Side-chain changes in a minibinder against a redoxin domain-containing protein

The target is a redoxin domain-containing protein from Cellulomonadaceae.

Target sequence: MIALGQRAPLVRLTDTRGTPADVGAPGGPALVVFLPAAFTPVCSGELAGLRRVLPRVREAGAEVLAVACDSMFALRTWAEQEGLGEEPGLRVLSDFWPHGAASRAYEAFAAAAGTSTRASYLLDGDAVVRWSTRTAPGVARDLDEHADAVERLLVHGTGER

Starting binder sequence: MSPEEAFDALFDIVLERSDDKAKVRRLYKELREQEGFIHQLYHLYQVKGTLEAAAKELYKFIKSL

Co-folded model of the target and the binder:
């Protein structure tokens, strides 16, 4: 895992519309959520969980970038099957080409599987790592924990300390 | 065939068949500069095995946008 306080790598990926999306760009806070594979129950449950907490994440000023090594076409089909249309603040990004580029840069690539690990990072507006979590293969992440982390960042960033 | 040549060939097929040629031309311009998309479309072409089969998938993708 990239350490707390370090600047996250900048990697350009393709979203499910074929549009470029930068992971690790400065701007606003971002949750970067690596997913092992589309079309699996644990990842589908995590996507549903991200959608459930998205209003809290957006209210706190962050966007969600869900990243998987599946091709962009596969991710689009999967997202549509899960009922995800265009949702402001949540983008699904393909790390397929060059394969695992973002996953490798974020120390979230499982080479033996050829997929991303279940790693999540919260980046602030300068792309500095402020929080991270990782679960074992097959173990779903707690998406309320993700939203809690974003809200803690907002409190510290607004001067309410 | 290079990824760029496959991209152009596939878009030519879709353009010829589309009801909305302006949309196809706009997306061609936008996506022709996107290396990640070009290579992922090339992968689709390799998996499908023919330009015709890949163009059907590209057409469905464009219609869904």

All structures and outcomes here are computed rather than measured, with each variant ranked by comparing predicted interfaces.

1. F61N, in helix 4 of the binder, ranks far lower than the starting design, which is the baseline until a variant outranks it. Phe61 lies against the target's Arg17, Met72, Phe73 and Arg76, whereas with Asn61 the binder cannot be placed with confidence. A small amide is probably a poor match for methionine, an aromatic ring and the aliphatic stems of arginines.

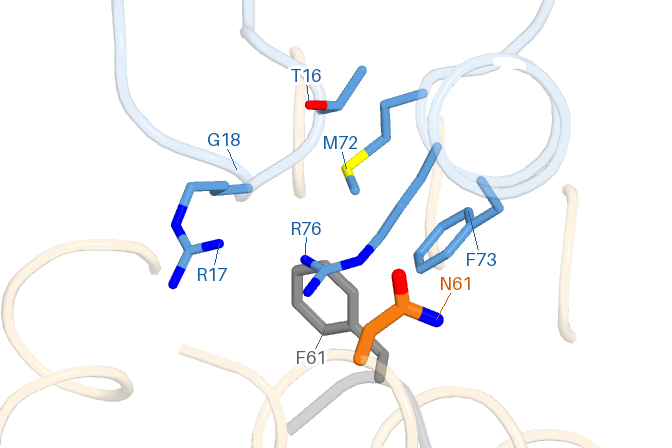
F61N, with the old side chain in gray, the new one in orange, and target residues including Arg17, Met72, Phe73 and Arg76 in blue. These views use one predicted model apiece and draw its polar contacts as dashes; the text goes by what most predictions agree on, which may be fewer bonds.

2. L65Q, at the binder's C-terminus, ranks lower. Leu65 rests against the target's Arg17, and Gln65 trades that packing for a hydrogen bond to the same residue's backbone. Elsewhere, binder Leu31 loses contact with target Gly18. The new bond apparently does not repay the lost nonpolar contact.

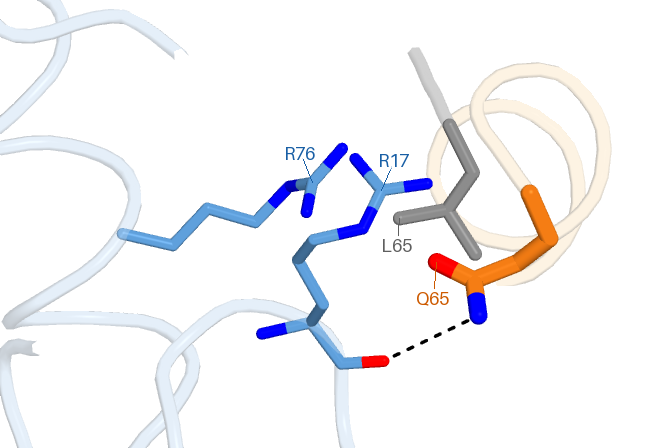
L65Q beside the target's Arg17 and Arg76.

3. The variant combining L44F in helix 3 with S64P in helix 4 ranks far lower. In the baseline, Leu44 meets the target's Phe73, and Ser64 hydrogen-bonds to target Arg76 through both side chain and backbone. The variant yields no reliable binding geometry. Proline removes the hydroxyl and may distort the helix, while phenylalanine may crowd its neighbors, so either change could be responsible.

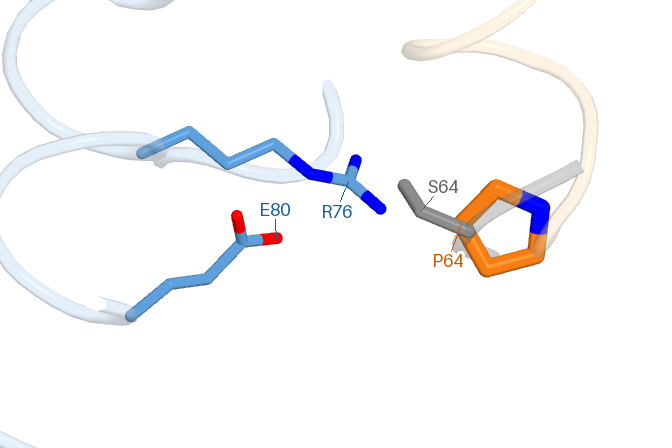
S64P with the target's Arg76 and Glu80.

4. Together, L31I in helix 2 and F61L rank lower than the baseline. Leu31 normally sits against the target's Gly18, but this complex is too uncertain to assign contacts to either new side chain. Leucine may fill the space around target Met72 and Phe73 less well than the Phe61 ring, though this pair cannot separate that cost from the effect of L31I.

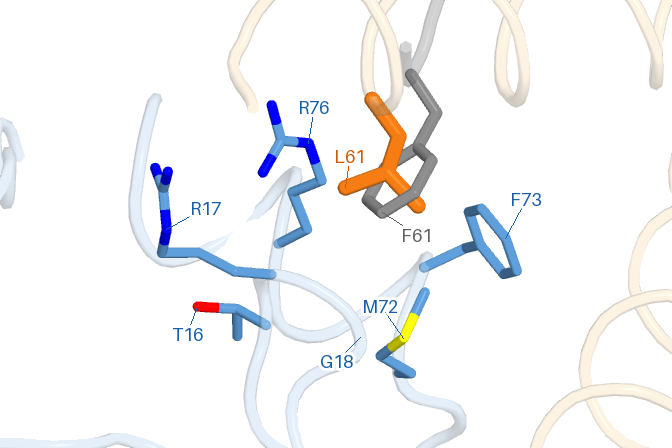
F61L among the target's Arg17, Met72, Phe73 and Arg76.

5. With F61Q, the design ranks far lower. Glutamine reaches farther than asparagine, yet the prediction again fails to settle on a placement for the binder. Extra length does not rescue an amide here, which suggests that this patch of the target calls for a broad hydrophobic face.

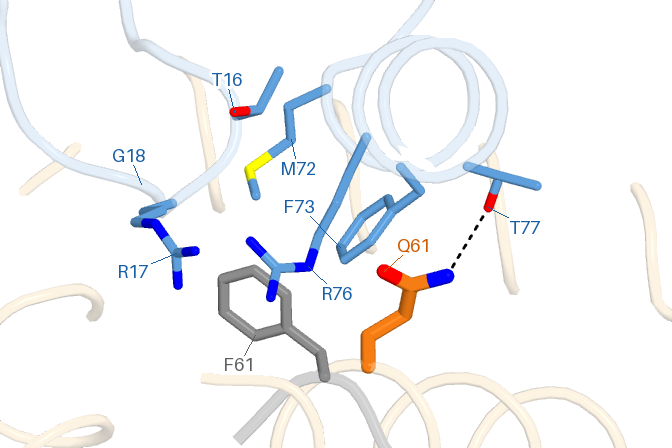
F61Q and the surrounding target residues, including Arg17, Met72, Phe73 and Arg76.

6. Q34N, in the loop between helices 2 and 3, ranks higher and becomes the baseline. Gln34 leans on the target's Pro20, while Asn34 instead hydrogen-bonds to target Thr14 and the backbone of Gly18. Removing a methylene seems to put the amide at a suitable distance from these polar groups, with less flexibility to lose on binding.

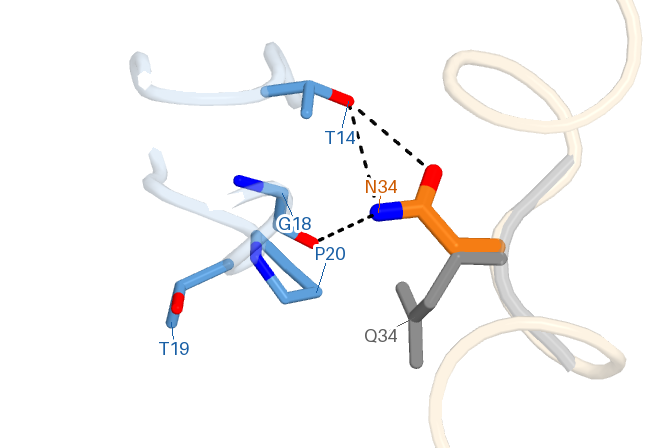
Q34N next to the target's Thr14, Gly18, Thr19 and Pro20.

7. The helix 3 change H39E ranks lower. Both His39 and Glu39 lie against the target's Trp97, so the partner is unchanged. The difference may be chemical, since a flat imidazole can suit an indole ring better than a carboxylate, which prefers to stay hydrated.

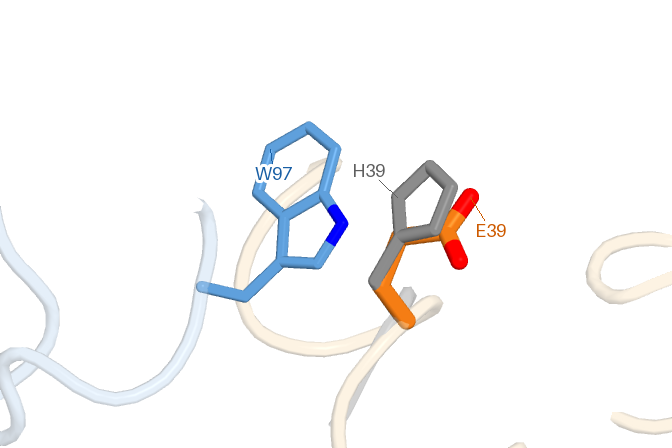
H39E alongside the target's Trp97.

8. On its own, L31I ranks lower. Where Leu31 fits against the target's Gly18, Ile31 only grazes it, although binder Phe37 now reaches that glycine. Glycine offers only backbone as a surface, and moving the branch to the beta carbon probably leaves the binder's side chain less able to cover it.

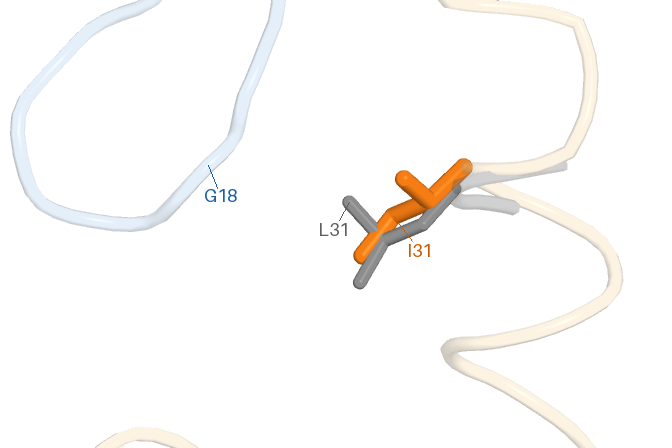
L31I near the target's Gly18.

9. Q40N, in helix 3, ranks higher and is carried forward. Asn40 keeps the hydrogen bond to the backbone of target Met72 and the packing against Met72 and Phe96. It gives up glutamine's bond to target Ser94 but gains contact with Phe73. The shorter amide appears to fit more snugly among these hydrophobic residues while still satisfying the backbone.

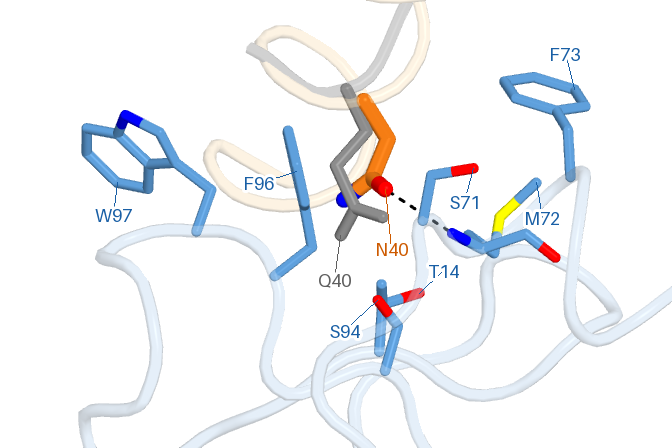
Q40N with target residues including Met72, Phe73, Ser94 and Phe96.

10. Pairing N40F with L44M, both in helix 3, gives a variant that ranks far lower. Phe40 touches the target's Thr14, Met72, Phe73, Ser94 and Phe96 but cannot hydrogen-bond to the Met72 backbone. Met44 retains leucine's contact with target Phe73. Covering polar groups with a bulky ring that offers them no partner is a plausible cause, although L44M may contribute.

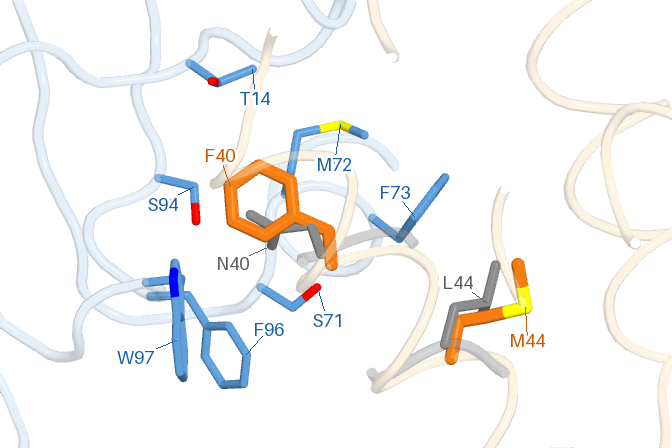
N40F and L44M amid target residues including Thr14, Met72, Phe73, Ser94 and Phe96.

11. L31F in helix 2 with Y42H in helix 3 ranks higher, and both changes enter the baseline. Phe31 covers the target's Gly18 as leucine did, and neither Tyr42 nor His42 makes lasting contact with the target. A flat ring could lie well over exposed glycine backbone, but neither change is tested alone, and an indirect effect from position 42 remains possible.

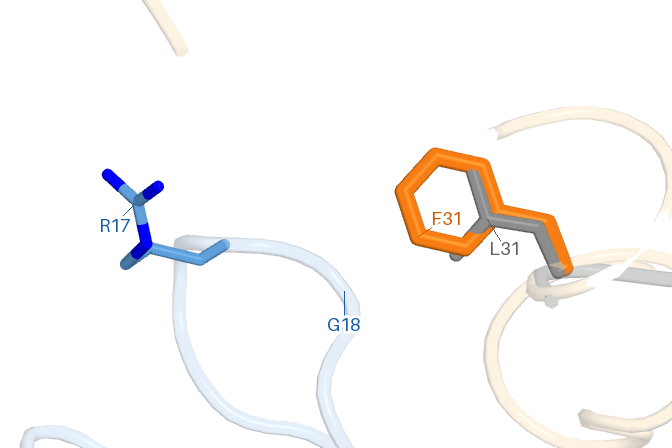
L31F by the target's Arg17 and Gly18.

12. N40Q, which restores the original residue, ranks lower. Gln40 recovers its hydrogen bond to the target's Ser94 and loses contact with Phe73, while its interactions with Met72 and Phe96 persist. This mirrors variant 9 in a new background and supports the idea that asparagine's fit is worth more than the extra bond.

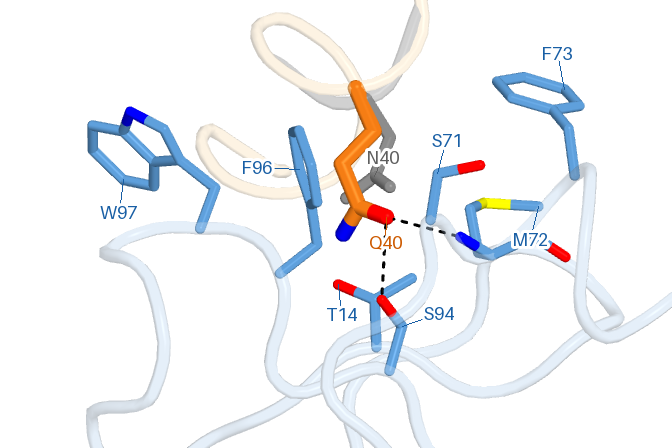
N40Q among target residues including Met72, Phe73, Ser94 and Phe96.

13. The variant carrying F31D and L65E ranks far lower. Glu65 stays against the target's Arg17 and forms salt bridges with Arg17 and Arg76, but Asp31 scarcely reaches target Gly18. Binder Asn34 also loses its bond to target Thr14, and binder Glu35 its contact with target Trp97. Loosening around position 31 may outweigh the salt bridges, though nothing here shows that Glu65 would help alone.

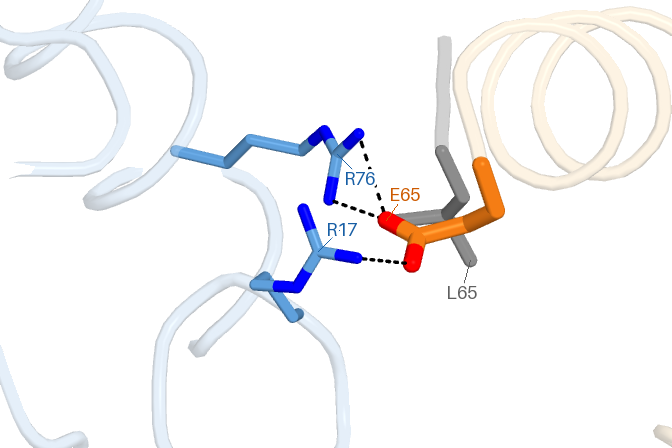
L65E with the target's Arg17 and Arg76.

14. N34P in the loop and G36S early in helix 3 together rank far lower. Pro34 rests on the target's Pro20 and lacks asparagine's hydrogen bonds to Thr14 and Gly18. Ser36 bonds to target Thr14, which Gly36 only brushed, while binder Glu35 parts from target Trp97. The serine apparently cannot stand in for the lost amide, and either change could also alter the local backbone.

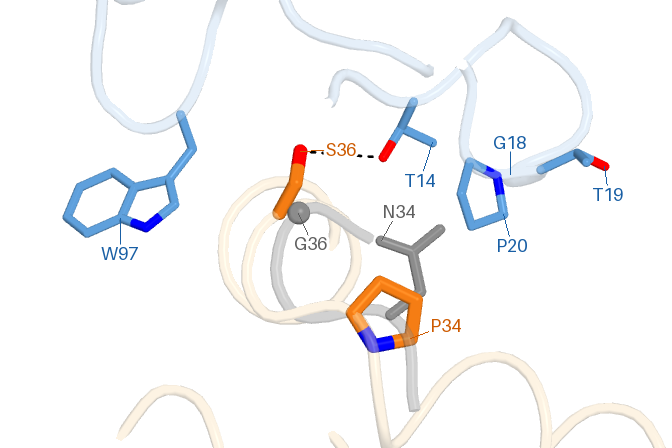
N34P and G36S near the target's Thr14, Gly18, Pro20 and Trp97.

15. With H43I, in helix 3, the design ranks lower. Ile43 contacts the target's Phe96 just as His43 does, so the contacts alone do not explain the result. A planar imidazole may simply meet the phenyl ring better than a branched aliphatic group can.

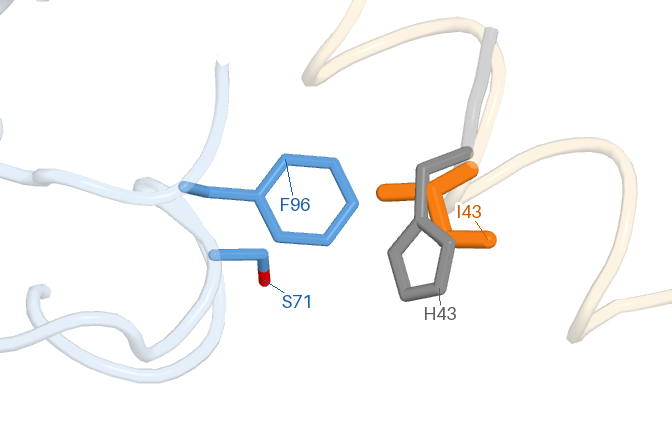
H43I beside the target's Ser71 and Phe96.

16. H39I ranks lower than the baseline. The side chain remains against the target's Trp97, with no loss of contact to account for the drop. Since both charged glutamate and hydrophobic isoleucine fall short here, the preference is probably for histidine's ring and is not just a matter of polarity.

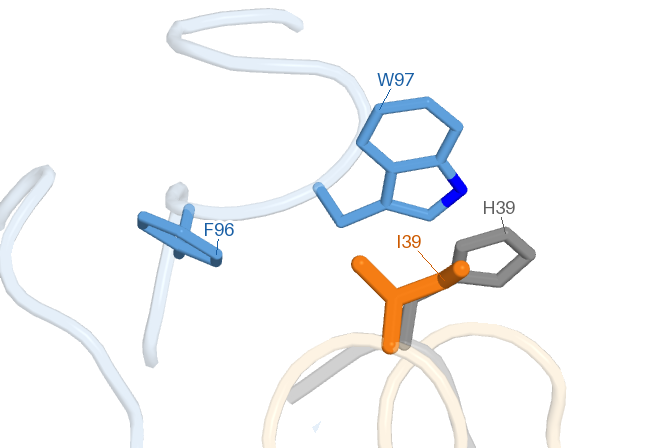
H39I with the target's Phe96 and Trp97.

17. The H43G variant ranks far lower. Without a side chain, position 43 keeps only a glancing contact with the target's Phe96. Binder Asn40 gains a hydrogen bond to target Ser94, while binder Asn34 loses its bond to target Thr14. The larger penalty than with isoleucine suggests that covering Phe96 matters, and glycine may also destabilize helix 3.

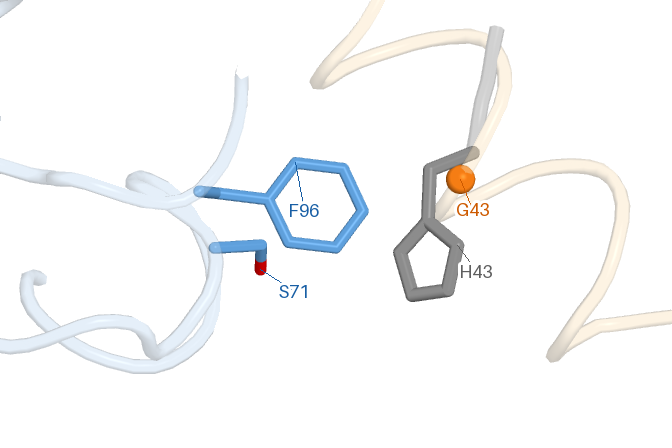
H43G next to the target's Ser71 and Phe96.

18. Combined, F31E and H39M rank far lower. Glu31 still meets the target's Gly18 and Met39 still meets its Trp97, and binder Glu35 even adds a hydrogen bond to that tryptophan. The contacts therefore offer little explanation. Stripping water from a carboxylate at position 31 and losing the ring at 39 are both possible costs.

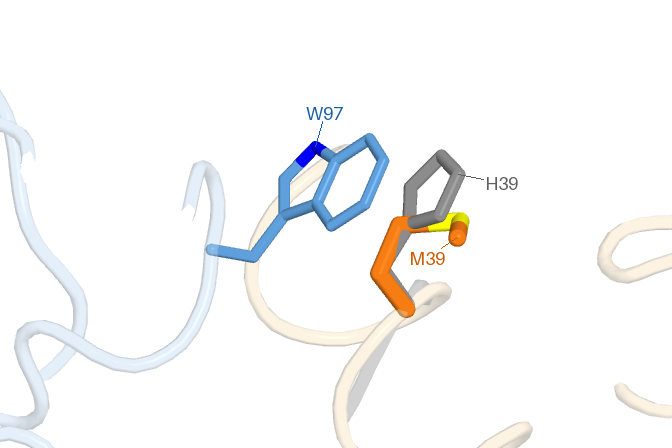
H39M alongside the target's Trp97.

19. L65A ranks far lower. Ala65 loses leucine's packing against the target's Arg17 and makes only marginal contact with Arg76. Taken with L65Q, this suggests that the terminal residue needs both reach and nonpolar surface to lie along the arginine.

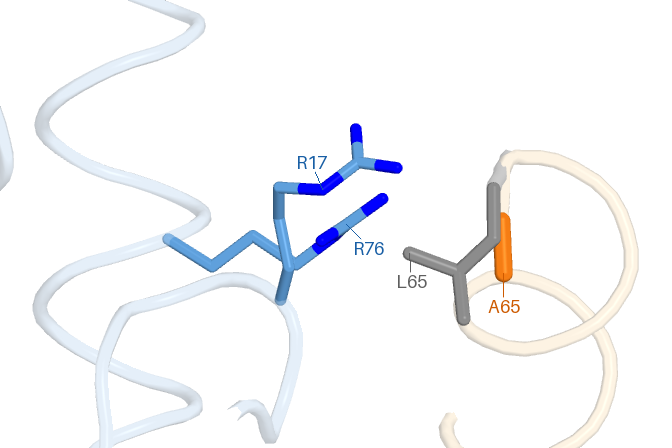
L65A near the target's Arg17 and Arg76.

The best design is variant 11, which carries L31F, Q34N, Q40N and Y42H. It ranks far higher than the starting design, and its interface is predicted with confidence.

Final binder sequence: MSPEEAFDALFDIVLERSDDKAKVRRLYKEFRENEGFIHNLHHLYQVKGTLEAAAKELYKFIKSL

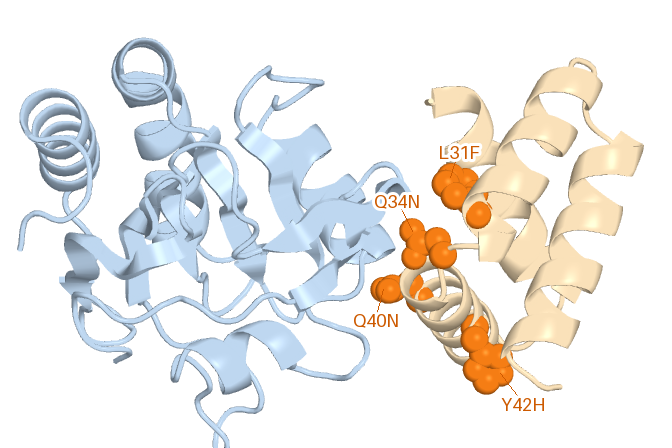
The whole final complex, with the target in pale blue, the binder in pale orange, and side chains that differ from the start as orange spheres.

The predictions favor a binder that covers the target's Met72 and Phe73 with hydrophobic side chains. Binder Phe61 has the clearest support, since either amide in its place ranks far lower. Binder Phe37, Leu41 and Leu44 complete this patch, although none is changed in isolation. At the C-terminus, the favored arrangement has Leu65 along target Arg17 and Ser64 hydrogen-bonded to target Arg76. Histidines at binder positions 39 and 43 outrank every replacement tried, probably because rings suit the target's Trp97 and Phe96.

At the polar sites, the predictions prefer short amides. Binder Asn34 engages target Thr14 and the Gly18 backbone, and binder Asn40 bonds to the target's Met72 backbone while fitting against Phe73. Position 31 appears to need a hydrophobic side chain that reaches target Gly18, either leucine or the phenylalanine that ranks higher together with His42.

The predictions argue against trimming positions 43 or 65 to a minimal residue, and against isoleucine at 31, 39 or 43. Acids at 31, phenylalanine at 40 and proline at 34 or 64 also look unfavorable, though each appears only alongside another change. A new hydrogen bond or salt bridge does not by itself promise better predicted binding, because several variants gain one and still rank lower.